How do you grip a protein surface made largely of loops and strands, where charged side chains sit right beside greasy ones? A binder has to cover the greasy parts without stranding a charge away from water. That is the problem posed by our target, a thioredoxin-dependent peroxiredoxin.

Here is the target: MLNQPVPDFELPSTRNKTFRLSDTSGKNLVIYFYPKDDTPGCTTEGQDFRDAYKEFTQFDSEIVGISRDSVKSHEKFKMKMDFPFELLSDGDESICELFGVMKMKNMYGKQVRGIERSTFVVDSRGILRREWRGVKIPGHVQEVLEYVKTLPREKHGI

And here is our starting binder, a nanobody: QVQLVESGGGLVQAGGSLRLSCTASGYSFDEYHMAWYRQAPGKERELVAAIFEDGDTNYADSVKGRFTISRDNTKNTVSLQMDSLKPEDTAVYYCNAPDDAFTDESDSEFWGQGTQVTVSS

Predicted starting complex, target first:
Amino acid sequence: MLNQPVPDFELPSTRNKTFRLSDTSGKNLVIYFYPKDDTPGCTTEGQDFRDAYKEFTQFDSEIVGISRDSVKSHEKFKMKMDFPFELLSDGDESICELFGVMKMKNMYGKQVRGIERSTFVVDSRGILRREWRGVKIPGHVQEVLEYVKTLPREKHGI
Amino acid sequence: QVQLVESGGGLVQAGGSLRLSCTASGYSFDEYHMAWYRQAPGKERELVAAIFEDGDTNYADSVKGRFTISRDNTKNTVSLQMDSLKPEDTAVYYCNAPDDAFTDESDSEFWGQGTQVTVSS
């Protein structure tokens, strides 16, 4: 899917809304997949995106986070962390499978299925331009921001 | 901010006991597994014990029957009761919080500072 149009999709969103990919036309979209609300890593990653959010918007870029948690869980997490961006609920894993982020591990004798922490950048024309898989959180959000700064800017008000 | 703070290490005679404690903050402690690891000089870090969110436990073979991991979700603590200590238990003990239920210890960025346990013969 890299350098190809992302198929349109919709997911339930925080603020009791429906997110549709095609509605983001004209802006870059950073999609970050994370395993579960209110975990140590997901809290840290979300804070990093929150702290950089103004810079992303200065480069015509929006951020959404996706996990399998319910919208109700997402609302609580968003409120606790004061995220300025929306969280999307992929409870049936259809969008996780579209981006290929589901992984299986055997951890201490338990079989664990979950989202591999990943980030994707979709440009203003809906084309997937960059992906990071198996993300390590330190420095990651800054790396995504620096990448987004390299993308073409759209004129506001046109 | 996620923080993990270990305590309870020290010097103890072989056959003695210690209780390690790790206090966690900055996330939903009760929803995730916690683990104790140890690292002796010149060796790789190894799993000692893990406790899951549902209370299930797993132990390294070398500590089964001697060590007991437990958690107190009201105080956000995980503890390791170490009985019948041996000189080979000498190591720095680390508390680990995976960054999610899927992350294994090799990818986790949430470790405590470590607490030294020294078992003299």

Residues are numbered sequentially along each chain, not by an antibody scheme. All the structures and binding effects that follow are computed, and none is measured. In each round, a script makes swaps in the parent sequence, our best design so far.

## Round 1

We begin with Phe52→Thr and Asp56→Val in the binder's second binding loop, CDR2, and Pro98→Thr in CDR3. The parent has no reliable pose from which to read contacts. The prediction flags a possible affinity loss. The variant cannot be placed either, so the cause is unknown, and we keep the parent.

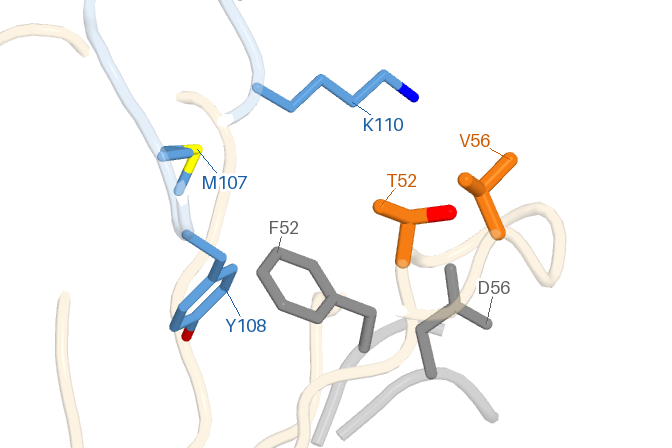
Phe52→Thr and Asp56→Val, with old side chains gray, new ones orange, and target Met107, Tyr108 and Lys110 blue. Only one of the repeated predictions is pictured each time, with dashes for its possible hydrogen bonds; the text counts only contacts that most of the models share.

## Round 2

Next comes Phe102→Met in CDR3, again without known contacts. The predicted interaction with the target is essentially unaffected. Trading a ring for a flexible chain leaves the pose unresolved, and the swap is dropped.

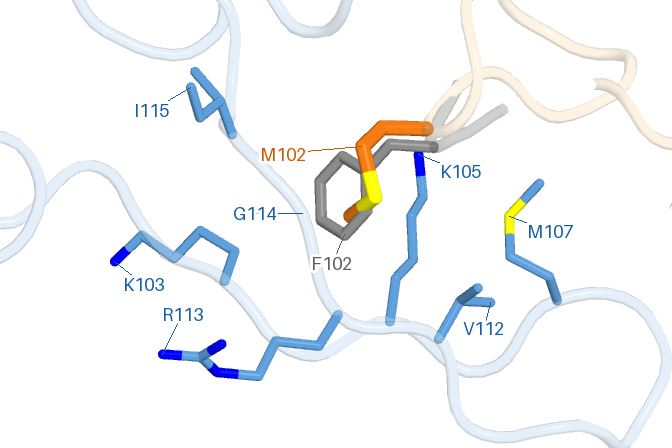
Phe102→Met near target Lys103, Lys105 and Ile115.

## Round 3

Now take Asn58→Met in CDR2, with Thr103→Ile and Ser106→Thr in CDR3. Relative to the parent sequence, these seem to disfavor complex formation in the model. Without a trustworthy pose I cannot say why. The parent stays.

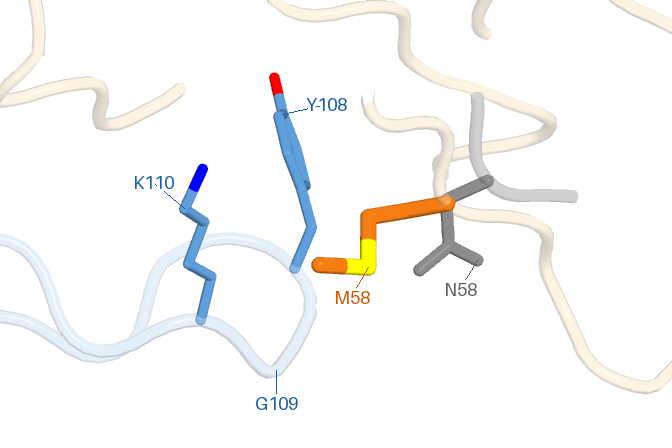
Asn58→Met near target Tyr108, Gly109 and Lys110.

## Round 4

Ala101→Asp adds a negative charge to CDR3 of the same unplaced parent. Here the swap keeps predicted binding about steady. No dependable pose emerges, and we set it aside.

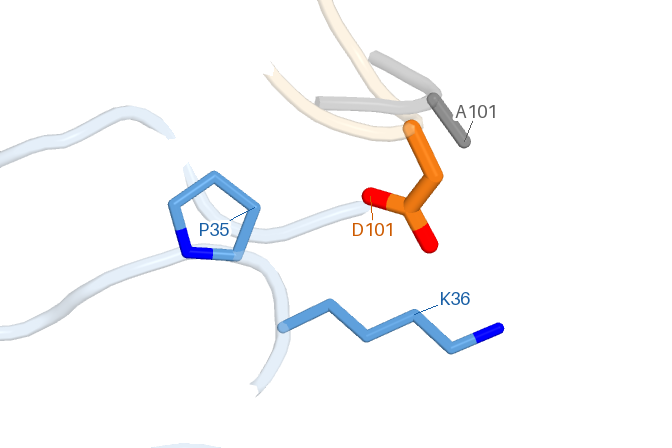
Ala101→Asp near target Pro35 and Lys36.

## Round 5

Glu31→Lys reverses a charge in CDR1, where the glutamate's partners are unknown. If I had to sum up the prediction in a word, it'd be better. We now have a credible pose, with Lys31 resting against target Lys36. Since both are positive, charge pairing between them cannot explain the gain. This becomes the parent sequence.

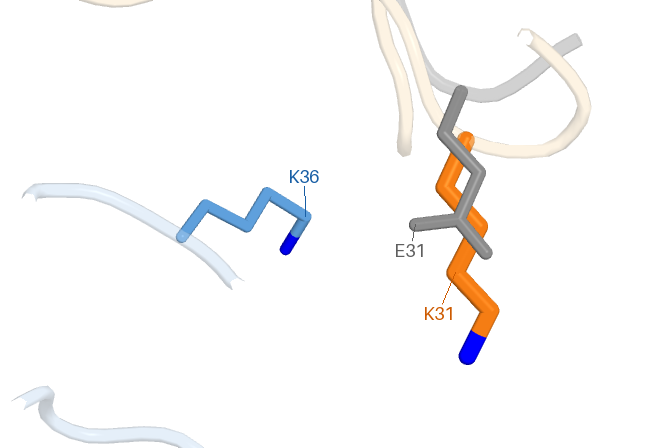
Glu31→Lys near target Lys36.

## Round 6

Met34→Val shortens a CDR1 residue that only grazes target Tyr108. Introduced into this binder, it is a predicted improvement for binding, and we keep it. Valine also just grazes that tyrosine, while binder Glu105 loses a salt bridge to target Lys136. The contacts don't explain this gain.

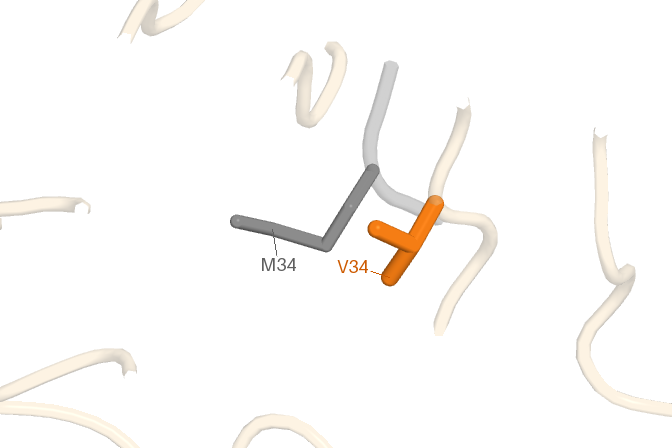
Met34→Val, with no target residue close enough to draw.

## Round 7

Pro98→Lys, Asp99→Asn and Phe102→Met all fall in CDR3. Pro98 lies against target Met107, Asp99 has no steady partner, and Phe102 covers a target patch including Lys103, Lys105 and Ile115. The prediction flags a possible affinity gain, and all three carry forward.

Lys98 meets target Tyr108, Asn99 makes only glancing contacts, and Met102 covers much the same patch. Elsewhere, binder His33 gains a backbone hydrogen bond to target Tyr108, and binder Lys31 pairs with target Asp69. The loops may be settling better overall, but no single swap can take the credit.

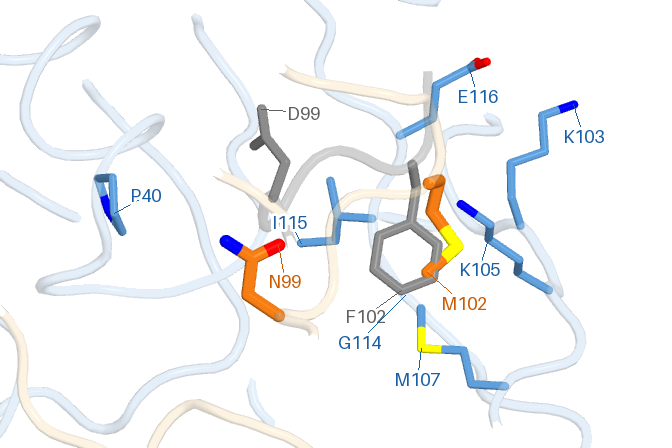
Phe102→Met and Asp99→Asn near target Pro40, Lys103, Lys105 and Ile115.

## Round 8

Glu105→Ser removes a CDR3 carboxylate that forms a salt bridge with target Arg117. The modelled interaction suffers. Serine finds no lasting partner, which suggests that pairing this arginine matters. We keep the glutamate.

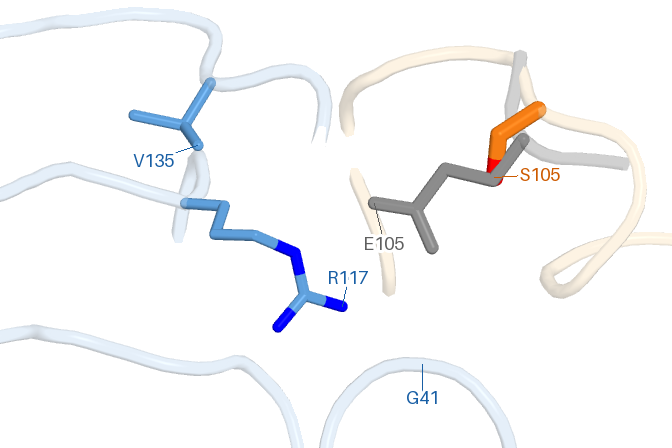
Glu105→Ser near target Gly41, Arg117 and Val135.

## Round 9

Tyr32→Phe, Asp54→Gly and Ser106→Pro put one swap in each loop. Tyr32 brushes target Pro40, Asp54 pairs with target Lys110, and Ser106 has no steady contact. Relative to the parent sequence, the set is predicted to favor complex formation, so we adopt it.

Phe32 settles against target Thr39. Target Lys110 loses its salt bridges to binder positions 54 and 56 but gains a backbone hydrogen bond from Thr57. Gly54 and Pro106 stay clear of the target, so any contribution may come through loop shape.

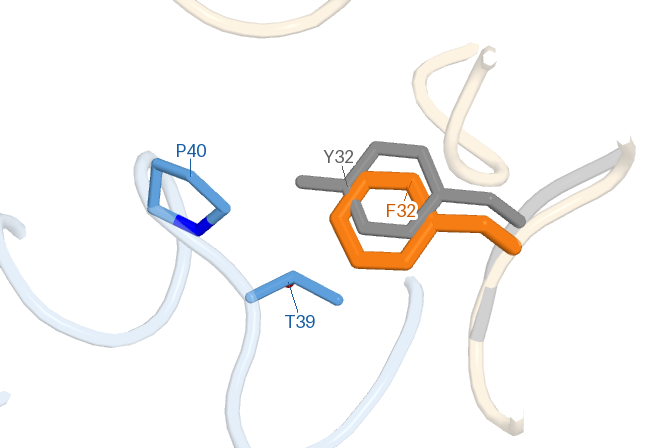
Tyr32→Phe near target Thr39 and Pro40.

## Round 10

Thr57→Ile changes the CDR2 residue making that backbone bond to target Lys110. Here computed binding holds about steady. The bond disappears, while binder Asn96 gains contact with target Tyr108, perhaps compensating. Threonine stays.

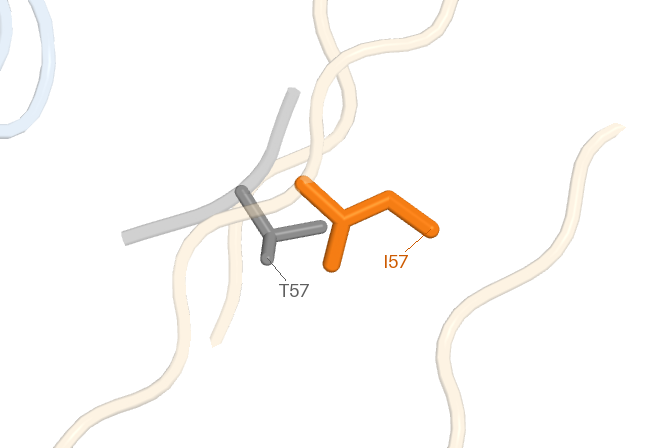
Thr57→Ile, with no target residue within drawing range.

## Round 11

Lys98→Trp replaces a CDR3 residue that leans on target Tyr108 and makes a backbone hydrogen bond to it. In a word, the prediction is worse. Tryptophan lies against target Lys105, Met107 and Val112 instead, and that packing probably fails to repay the lost hold on the tyrosine. We keep lysine.

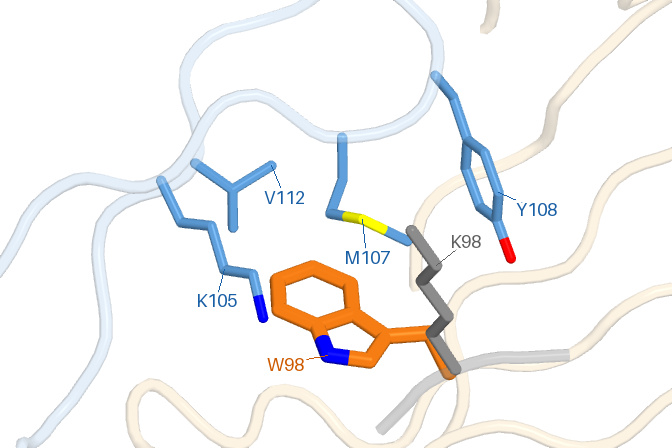
Lys98→Trp near target Lys105, Met107, Tyr108 and Val112.

## Round 12

Consider Glu53→Ile in CDR2, with Asn99→Glu and Ala101→Asp in CDR3. Glu53 forms a salt bridge with target Lys36, Asn99 touches target Thr39, and Ala101 skims target Pro35, Lys105 and Met107. Introduced together, the swaps are a predicted improvement for binding and give us a new parent.

Ile53 still touches target Lys36. Glu99 hydrogen-bonds to target Thr39 and the backbone of Gly41, while Asp101 takes over the salt bridge to target Arg117 from binder Glu105. Binder Lys31 leaves target Asp69 for the backbone of Asp37. The new carboxylates plausibly suit these hydrogen-bond donors. Ala101→Asp alone is neutral in round 4, so any benefit from it seems to depend on context.

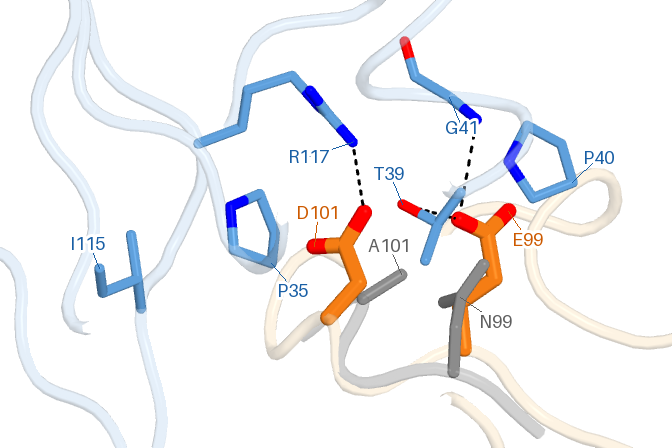
Asn99→Glu and Ala101→Asp near target Pro35, Thr39, Gly41 and Arg117.

## Round 13

Now we try Tyr27→Arg in CDR1, with Ile53→Tyr and Asp56→Asn in CDR2. Tyr27 lies along target Asp38, Thr39 and Pro40, Ile53 touches target Lys36, and Asp56 is again paired with target Lys110. The prediction flags a large possible affinity loss. The binder can no longer be placed reliably. Lost ring packing, crowding or the missing charge could each contribute, and we keep none of the swaps.

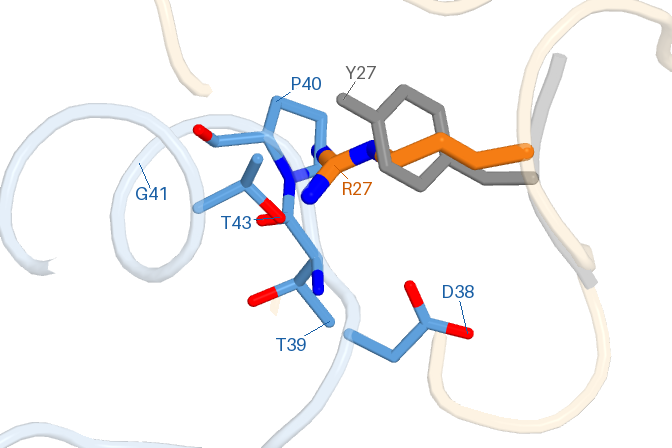
Tyr27→Arg, with the variant laid onto the earlier design's pose, near target Asp38, Thr39 and Pro40.

## Round 14

Tyr27→Trp comes with Asn58→Lys in CDR2 and Phe110→Asp in CDR3. Tyr27 covers the same target stretch, Asn58 bonds to the backbone of target Tyr108, and binder Phe110 touches target Pro40. The computed interaction is largely unaffected.

Trp27 keeps the tyrosine's contacts and reaches target Thr43, Lys58 preserves the hydrogen bond, and Asp110 loses touch with the target. Gains and losses may cancel. The parent stays.

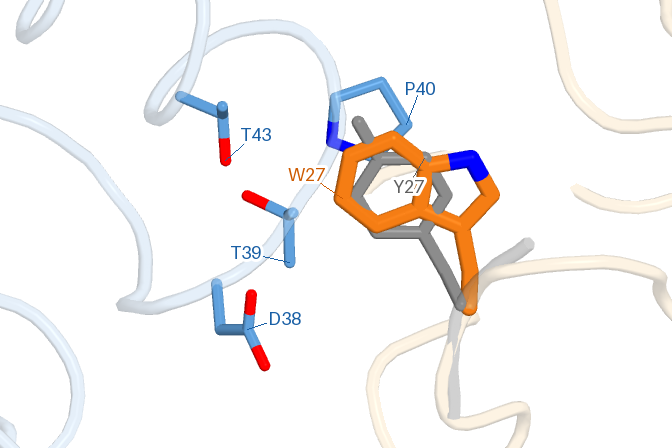
Tyr27→Trp near target Asp38, Thr39, Pro40 and Thr43.

## Round 15

Met102→Pro alters a CDR3 residue nestled against target Lys103, Lys105, Met107 and Val112 through Glu116, with a backbone-to-backbone hydrogen bond to Ile115. Relative to the parent sequence, the swap seems to disfavor the modelled complex. Proline covers less of the patch and, having no amide hydrogen, cannot donate a backbone bond. Both losses probably matter, and methionine stays.

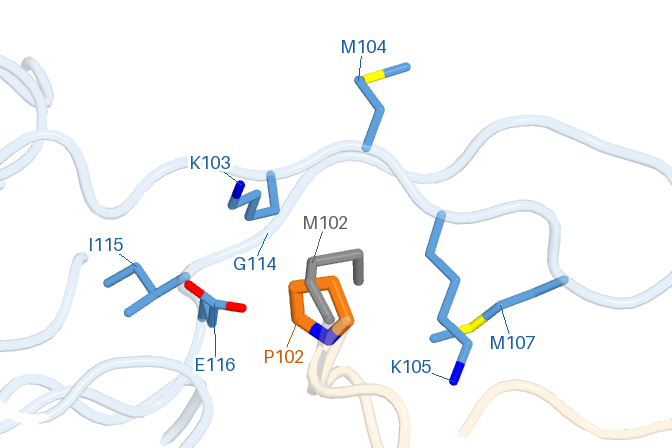
Met102→Pro near target Lys103, Gly114, Ile115 and Glu116.

## Round 16

Take Phe32→Gln in CDR1, with Lys98→Trp and Asp100→Glu in CDR3. Phe32 touches target Pro40, Lys98 holds target Met107 and Tyr108, and Asp100 forms salt bridges with target Lys36 and Arg68. Here the swaps lower predicted binding sharply, and we discard them.

Gln32 only brushes target Thr39, Glu100 turns to target Arg117, and binder positions 33 and 98 lose their backbone bonds to target Tyr108. Several anchors seem to slip together, so we cannot apportion blame.

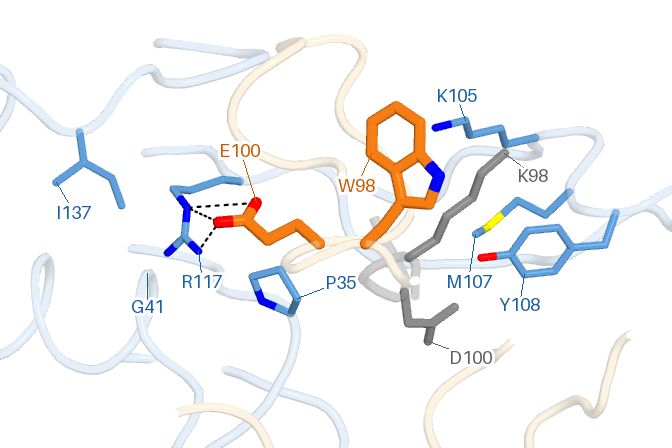
Asp100→Glu and Lys98→Trp, with the old binder laid onto the new pose, near target Pro35, Met107, Tyr108 and Arg117.

## Round 17

Next are Tyr27→Leu, Asp101→Gln and Met102→Tyr. The old residues engage, respectively, the target's Asp38 to Pro40 stretch, its Arg117, and its patch around Ile115. My summary of the prediction takes two words: far worse.

Leu27 loses contact, Gln101 reduces the salt bridge to a hydrogen bond, and Tyr102 lacks the backbone bond to target Ile115. Weakening these separate holds at once probably explains the drop. The parent stays.

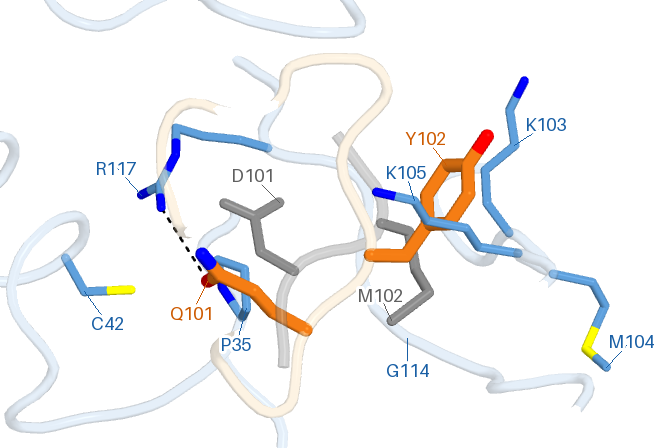
Met102→Tyr and Asp101→Gln near target Pro35, Lys103, Lys105 and Arg117.

## Round 18

Ser28→Ala in CDR1 joins Met102→Ala and Asp107→Glu in CDR3. Of the old residues, only Met102 steadily touches the target, around Ile115. Introduced into this binder, the set is a predicted setback for binding and is dropped. Ala102 keeps the backbone bond but loses much of the packing, while the other two remain without partners. That suggests the methionine side chain itself matters, though this round doesn't isolate it.

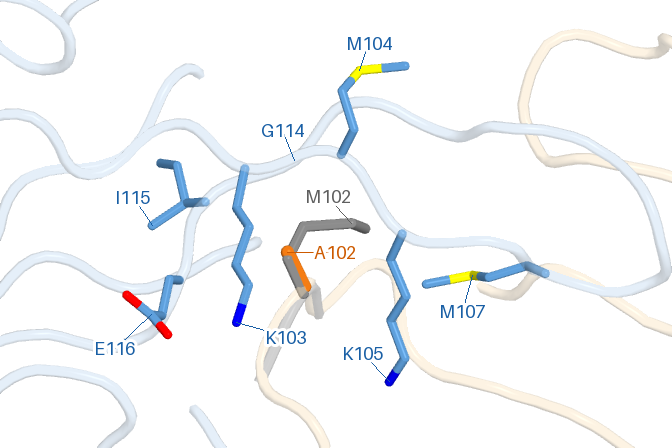
Met102→Ala near target Lys103, Gly114 and Ile115.

## What this target wants

The best design is the parent from round 12, predicted to bind far better than the start, with a confidently modelled interface.

Here is its sequence: QVQLVESGGGLVQAGGSLRLSCTASGYSFDKFHVAWYRQAPGKERELVAAIFIGGDTNYADSVKGRFTISRDNTKNTVSLQMDSLKPEDTAVYYCNAKEDDMTDEPDSEFWGQGTQVTVSS

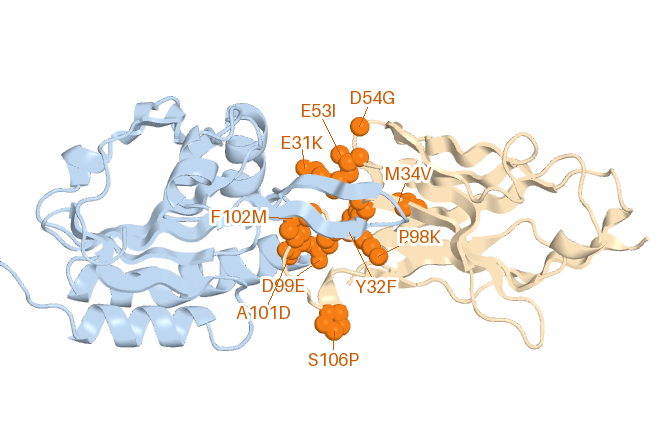
The final complex, with the target pale blue, the binder pale orange, and side chains that differ from the start as orange spheres.

The predictions favor a CDR3 with acidic residues followed by a long, flexible hydrophobe. Binder Glu99 bonds to target Thr39 and Gly41, Asp100 pairs with target Lys36 and Arg68, and Asp101 with target Arg117. Met102 then spreads over the patch around target Ile115, held by a backbone bond.

They also favor surrounding target Tyr108, here with binder His33, Phe52, Asn96 and Lys98, helped by framework Tyr37 and Leu47. Along target Lys36 to Pro40, they prefer lysine over glutamate at binder position 31 and, judging from combined swaps, aromatic rings at 27 and 32.

They argue against tryptophan at binder position 98, proline at 102, and leaving target Arg117 without an acidic partner. Less directly, they warn against arginine or leucine at binder position 27, and alanine or tyrosine at 102. In these models, added bulk is a poor trade when it costs a backbone hydrogen bond.